# Fitting a helical minibinder to a DUF4198 protein

The site on this DUF4198 domain-containing protein from Photobacterium poses a problem of mixed chemistry. Its strands set hydrophobic side chains among acidic and basic ones, so a binder has to cover nonpolar surface while accommodating the charges beside it. All structures and binding effects here come from computed models of the complex, not from measurement.

Target sequence: MTFKQASIAVLMLSASSLSWADIRIIDTQSGSWVKVTEQGKPAANARVSVSNPANRGKVYKTNEHGEVFIPLYTRHSSTLTYSILTEEWNEYSKRSLHTDSFD

Starting minibinder: SHELEELVEELLEFMARKYPDFFERARRDPESYGDLYDIAEEFVEENFPDLSPEEVEELAYQVDDRFFEALADHMEEYIAAHEEAKRRQ

In silico complex, binder last:
Amino acid sequence: MTFKQASIAVLMLSASSLSWADIRIIDTQSGSWVKVTEQGKPAANARVSVSNPANRGKVYKTNEHGEVFIPLYTRHSSTLTYSILTEEWNEYSKRSLHTDSFD
Amino acid sequence: SHELEELVEELLEFMARKYPDFFERARRDPESYGDLYDIAEEFVEENFPDLSPEEVEELAYQVDDRFFEALADHMEEYIAAHEEAKRRQ
Repeated sequence: MTFKQASIAVLMLSASSLSWADIRIIDTQSGSWVKVTEQGKPAANARVSVSNPANRGKVYKTNEHGEVFIPLYTRHSSTLTYSILTEEWNEYSKRSLHTDSFD
Repeated sequence: SHELEELVEELLEFMARKYPDFFERARRDPESYGDLYDIAEEFVEENFPDLSPEEVEELAYQVDDRFFEALADHMEEYIAAHEEAKRRQ
């Protein structure tokens, strides 16, 4: 009993370890600028991907200021999911509407 | 902070003077938004010449961060403010 209670408490304490990020997106006709901060600091070298089919399998890395440009090739507006894996191995996601015409 | 918001407004006036075509260029080439940190750093260097290099870098980071947030949320308002500032030049 006490051993199991200690294990549960350790698990719950580990689960309460918190990280946060802000993901900001400047949407443009031909792509998005993405800025990632983690714990109030730039998330440099974070890995960013987007749900757009034309970008499948592509990973974009943020620069030293936590920023990266993702070219987007779409024929219509759609809500895209941006997936971020930081150097601290924390995962985040954000949905954002991309409004664009391919022309 | 309120002071940081005022610095962003001053940055827009600085850009109207030094980079009057920035938003037109960024419309054609959105990678141009990657220049915002360097523009903010130049603004800080010119307007706060007594800061150490470390202080310039920190303030430029804060100004860039606030400006990026402002553009992400209120792009059209900030473009309009930039255009109005250009007319005052």

Each step mutates the reference, the best design so far, and is compared with it. Mutations are always in the binder.

## Helices 3 and 4 against the strands

Step 1 changes F to Y at position 68 and L to I at position 71. F68 lies against target R24, I26, W33, K35 and E67, and L71 against I26. The modelled interface deteriorates sharply, and no reliable pose emerges. The added hydroxyl or the branching near the backbone may disturb the fit, but the two cannot be separated.

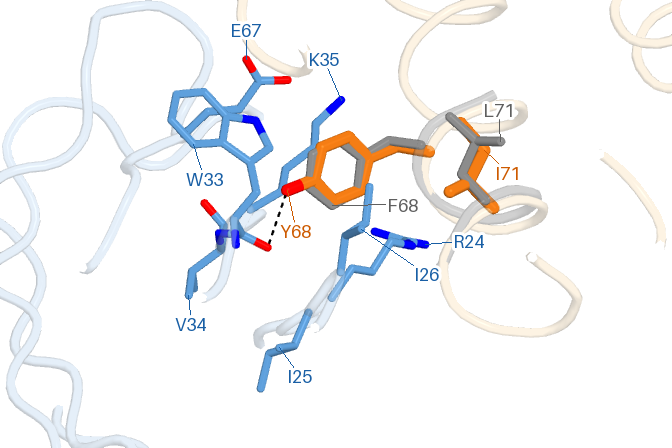
F to Y at 68 and L to I at 71 near target R24, I26 and W33, with old side chains gray, new ones orange and target residues blue. In every panel, a dashed line is a polar contact in that particular model; the text follows the consensus of the predictions, so the two can differ.

Step 2 pairs Y to D at position 37, which touches target H65, with F to I at position 68, the ring beside target W33. The variant is predicted to bind more weakly. In a shifted pose, I68 keeps target R24, I26 and W33 but loses K35 and E67, while D37 sits near the target's acidic E67. Reduced packing and charge repulsion could both contribute.

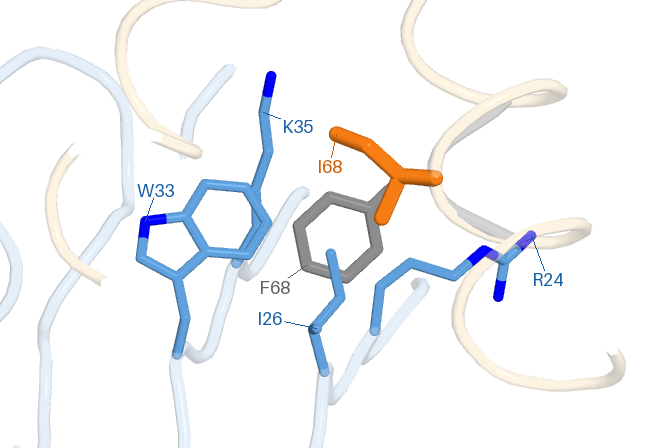
F to I at 68 near target R24, I26, W33 and K35, with the old binder laid onto the new pose.

Step 3 makes Y to D at position 61, where the tyrosine rests on target P42 and hydrogen-bonds to the backbone of G40. The predicted effect is negative, with no dependable placement of the binder. A short, charged side chain is probably a poor substitute for a ring against this loop.

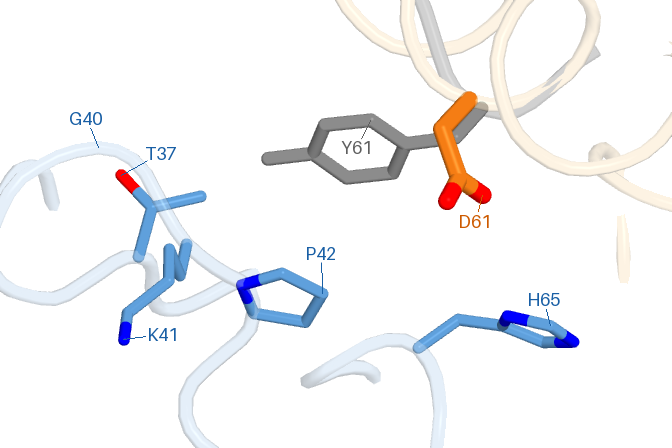
Y to D at 61, laid onto the earlier pose, near target T37, G40, K41 and P42.

Step 4 combines L to W at position 71 with M to L at position 75, in helix 5. L71 contacts target I26, which M75 only grazes. The pair is predicted to destabilize the complex. The pose is too uncertain to read, though tryptophan's bulk is a plausible cause.

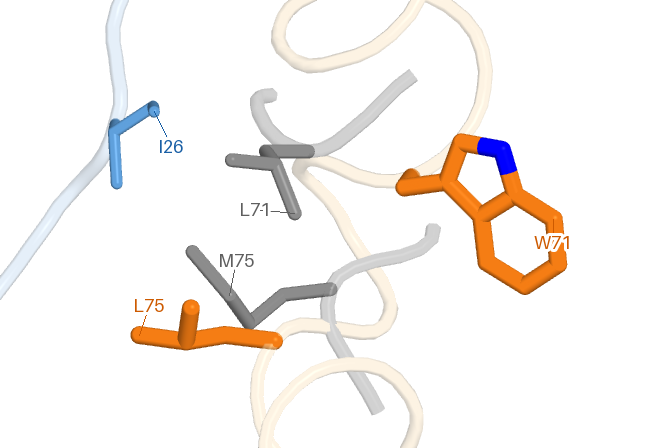
L to W at 71 and M to L at 75 beside target I26.

Step 5 reverses a charge, D to R at position 65. The aspartate forms salt bridges with target R24 and K35. The modelled interface improves, and R65 enters the reference. The pose shifts and the arginine lies along target K35 and T37. Binder Y33 now reaches target T28, Y61 hydrogen-bonds to T37, and F68 trades E67 for I25. This repacking may outweigh the lost salt bridges.

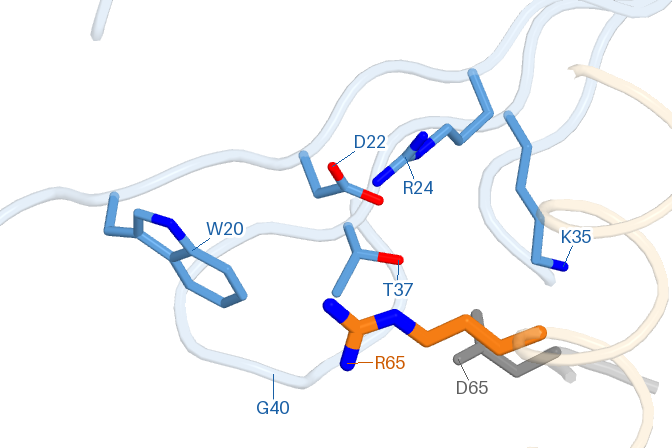
D to R at 65 near target R24, K35 and T37.

Step 6 makes P to Q at position 30 and D to L at position 64. P30 sits on target T28 and F69, with a backbone hydrogen bond to W33; D64 pairs with target K35, close to E67. Predicted binding is greatly diminished, and the model finds no convincing pose. Losing either the rigid proline or the salt bridge might be responsible.

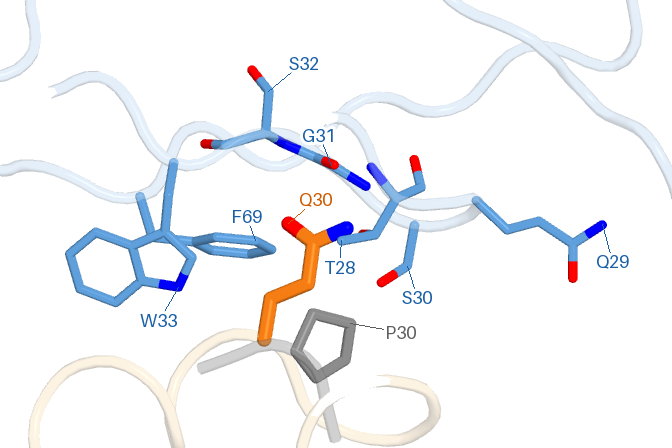
P to Q at 30, laid onto the earlier pose, near target T28, W33 and F69.

Step 7 tests L to W at position 71 alone, replacing the leucine against target I26. The predicted effect is strongly negative. No trustworthy pose remains to inspect, but this mutation suffices to do the damage, suggesting too little room for an indole ring.

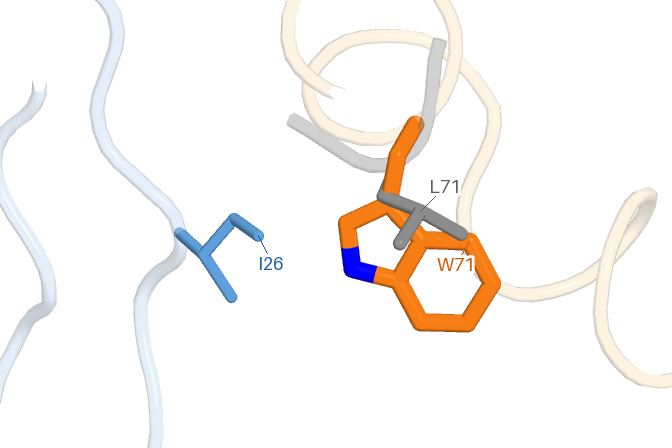
L to W at 71, laid onto the earlier pose, beside target I26.

## Helices 4 and 5 along the loop and charged residues

Step 8 brings Y to L at position 61 and E to K at position 69. Y61 hydrogen-bonds to target T37 and covers K41 and P42, while E69 touches target R24, near D22. The complex is predicted to be much less stable, and its arrangement is unresolved. Leucine may cover the loop poorly, or lysine may repel the target's R24.

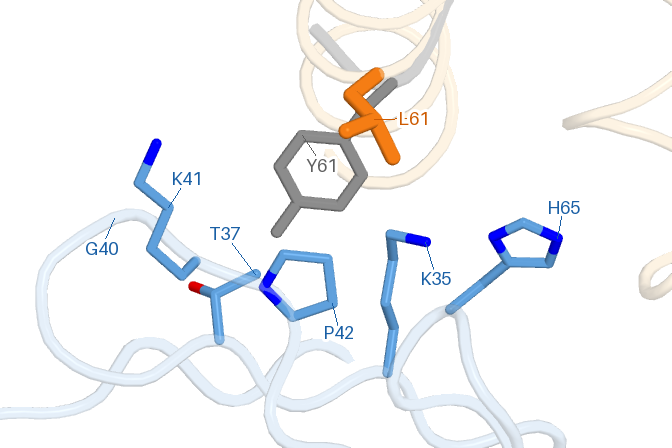
Y to L at 61 near target T37, K41 and P42.

Step 9 changes Y to F at position 61 and R to D at position 65. The tyrosine contacts target T37, K41 and P42, and the arginine K35 and T37. This design is predicted to bind more tightly and becomes the reference. F61 lies against target T37, G40, K41 and P42. D65 regains its salt bridge to target R24, while binder D73 loses one. Only F61 now differs from the start, so phenylalanine outperforms tyrosine when D65 is present, perhaps by settling against the loop with no hydroxyl to accommodate.

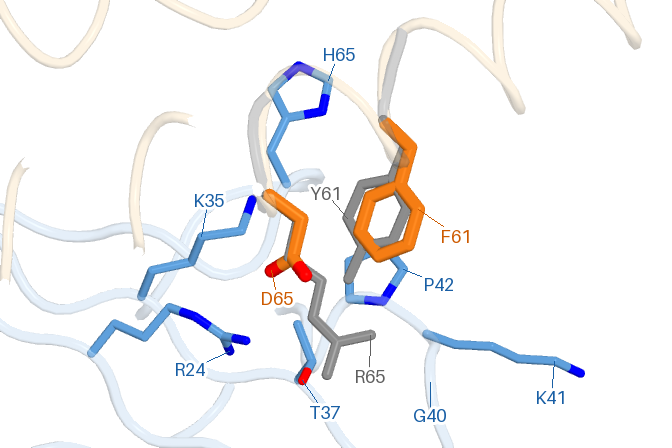
Y to F at 61 and R to D at 65 near target R24, K35, T37 and P42.

Step 10 introduces A to E at position 72 and M to K at position 75. A72 only brushes target I25 and I26, and M75 brushes I26. The pair is predicted to boost binding, and both mutations are carried forward. E72 lies along target R24 and I25 and forms a salt bridge with K94; K75 hydrogen-bonds to the backbone of target D27. Long polar side chains seem to reach partners that were going unused, though neither earns the credit alone.

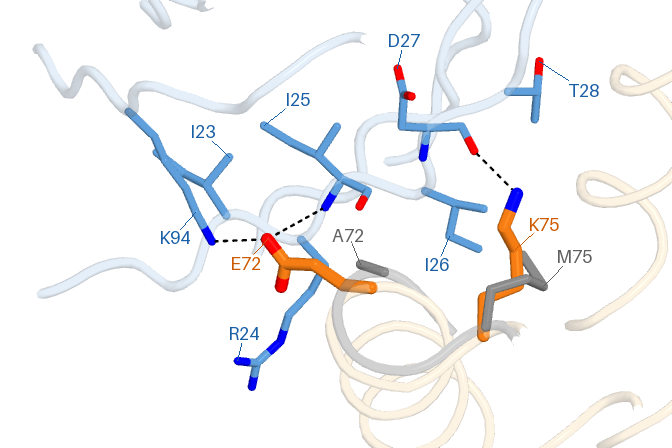
A to E at 72 and M to K at 75 near target R24, I25, D27 and K94, with the old binder laid onto the new pose.

Step 11 makes E to A at position 58, which touches target M12, and D to H at position 64, which sits between target K35 and E67. The modelled interface is about as good as before, and the reference stands. A58 has no consistent partner. H64 rests on target K35, which now forms a salt bridge with binder D65, possibly compensating for the one lost.

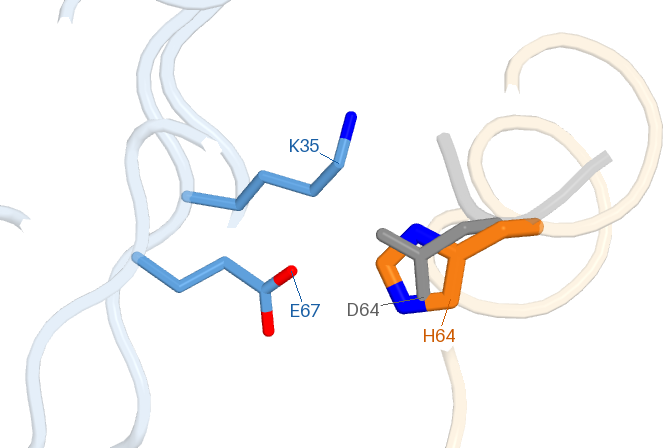
D to H at 64 near target K35 and E67.

## The aromatic contacts and their neighbors

Step 12 changes E to D at position 31 and Y to Q at position 33. E31 touches target F69, and Y33 covers target I26, T28 and W33. The variant is predicted to bind far more weakly. Neither new residue holds a stable contact, the pose moves, and binder P30 loses its hydrogen bond to target W33. Smaller polar residues probably cannot hold helix 3 on this largely hydrophobic patch.

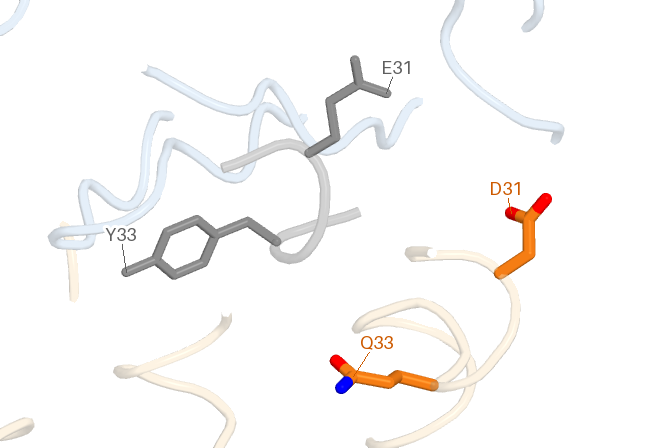
E to D at 31 and Y to Q at 33, with the old binder laid onto the new pose and no target residue close enough to draw.

Step 13 makes F to Y at position 61, where the ring meets target T37, G40, K41 and P42. The modelled interface deteriorates markedly. Y61 hydrogen-bonds to target T37 and touches K35, but loses G40. The direction agrees with step 9, although these modest contact changes do not explain so large an effect.

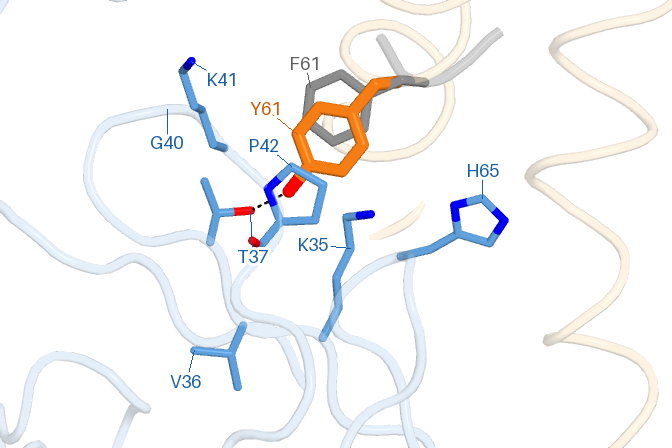
F to Y at 61 near target K35, T37, G40 and P42.

Step 14 combines E to Q at position 31, against target F69, with E to A at position 72, against target R24, I25 and K94. The predicted effect is negative. Q31 still touches target F69, whereas A72 keeps only I25. The missing salt bridge and R24 contact are the likelier explanation, but Q31 is not ruled out.

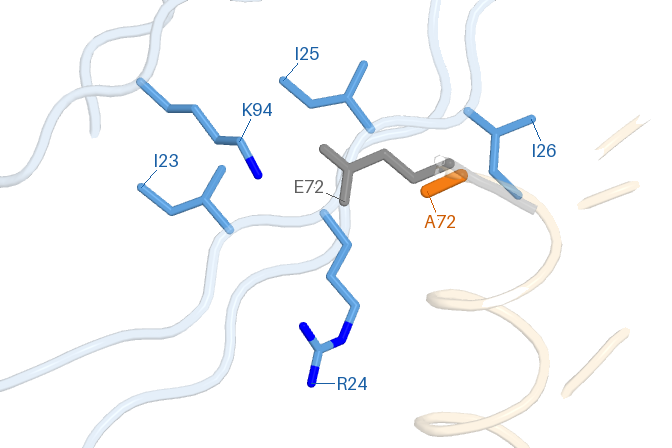
E to A at 72 near target R24, I25 and K94.

Step 15 makes R to V at position 27, in helix 2, and P to L at position 30. R27 skims target F102 and D103, while P30 contacts target T28, W33 and F69. These mutations are predicted to destabilize the complex severely. The binder moves, bringing V27 onto target S30. L30 touches target W33 and F69 without the backbone hydrogen bond, and binder Y33 leaves target I26 and W33. Proline may be needed to shape this end of helix 3, though it is never changed alone.

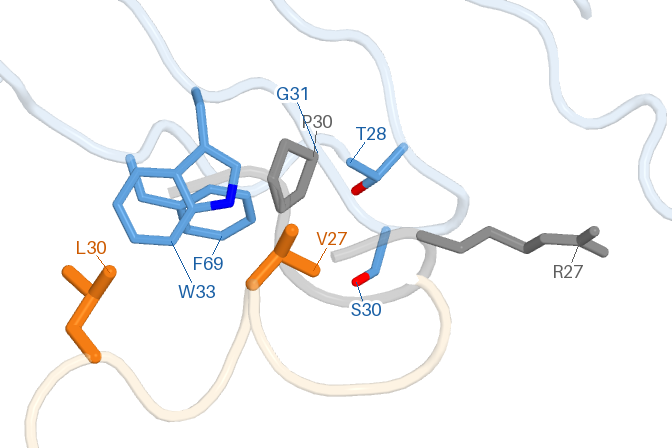
R to V at 27 and P to L at 30 near target T28, S30, W33 and F69, with the old binder laid onto the new pose.

Step 16 pairs Y to E at position 33 with F to Y at position 68. Both rings contact target I26 and W33, and F68 also meets R24, K35 and E67. Predicted binding falls steeply. Y68 keeps those partners, adds target V34 and hydrogen-bonds to E67. E33, however, finds no lasting contact, and in the altered pose binder P30 and E31 lose contacts too. As in step 12, removing the ring at 33 may unseat helix 3, although Y68 could share the blame.

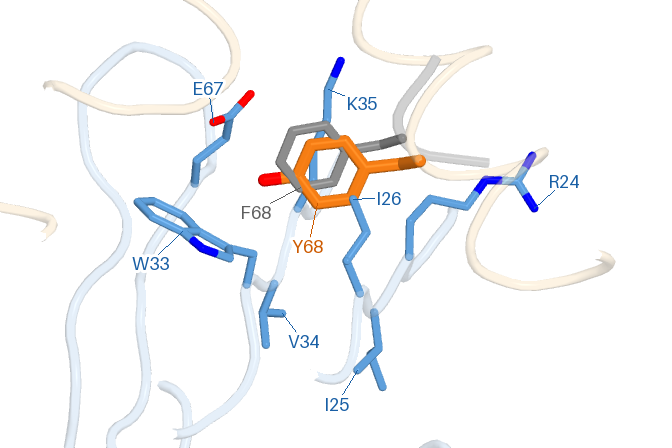
F to Y at 68 near target R24, I26, W33 and E67.

Step 17 tests D to H at position 64 alone, replacing the salt bridge to target K35 beside E67. Predicted binding is essentially unchanged, so the reference stays. H64 again lies on target K35, and binder D65 takes over the salt bridge. Relief of repulsion from target E67 may also offset the loss. Comparison with step 11 suggests that binder E58 contributes little.

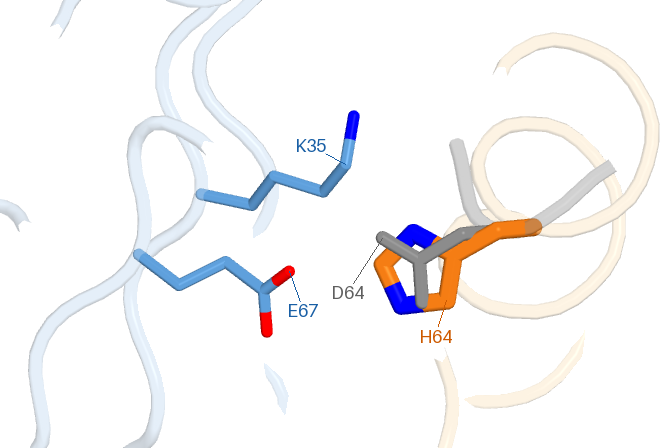
D to H at 64 beside target K35 and E67.

## The interface as a whole

The best design comes from step 10 and carries F61, E72 and K75. Its modelled interface is confident and much improved over the start.

Final sequence: SHELEELVEELLEFMARKYPDFFERARRDPESYGDLYDIAEEFVEENFPDLSPEEVEELAFQVDDRFFEALEDHKEEYIAAHEEAKRRQ

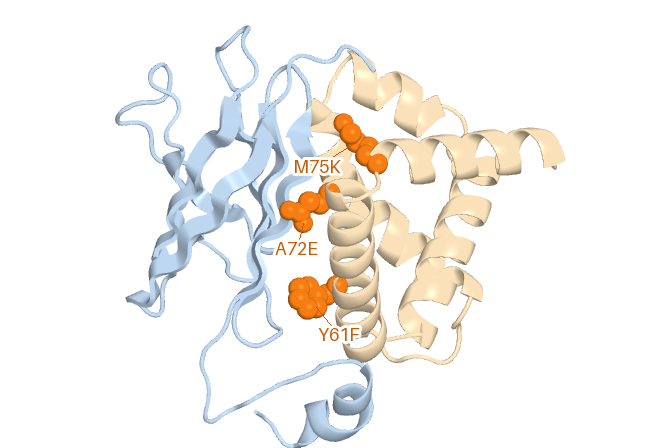
The whole final complex, with the target pale blue, the binder pale orange and side chains that differ from the start as orange spheres.

The predictions favor a nonpolar core around target I26 and W33, supplied by binder Y33, F68 and L71, with P30 against target T28 and F69. Every variant altering these positions fares worse, though only tryptophan at 71 is tested alone. Against the target loop from G40 to P42, they favor phenylalanine at binder position 61 over tyrosine, even though tyrosine offers a hydrogen bond.

Around that core, they favor long polar side chains together at binder positions 72 and 75: an acid reaching target K94 and a donor reaching the backbone of target D27. Binder D65 and E69 complement target R24, although arginine at 65 is favored alongside Y61, so charge matching alone is an incomplete guide. Positions 58 and 64 tolerate alanine and histidine, respectively. The models argue against extra bulk at 71, aspartate or tyrosine at 61, and designs that trade the ring at 33 for a smaller polar side chain.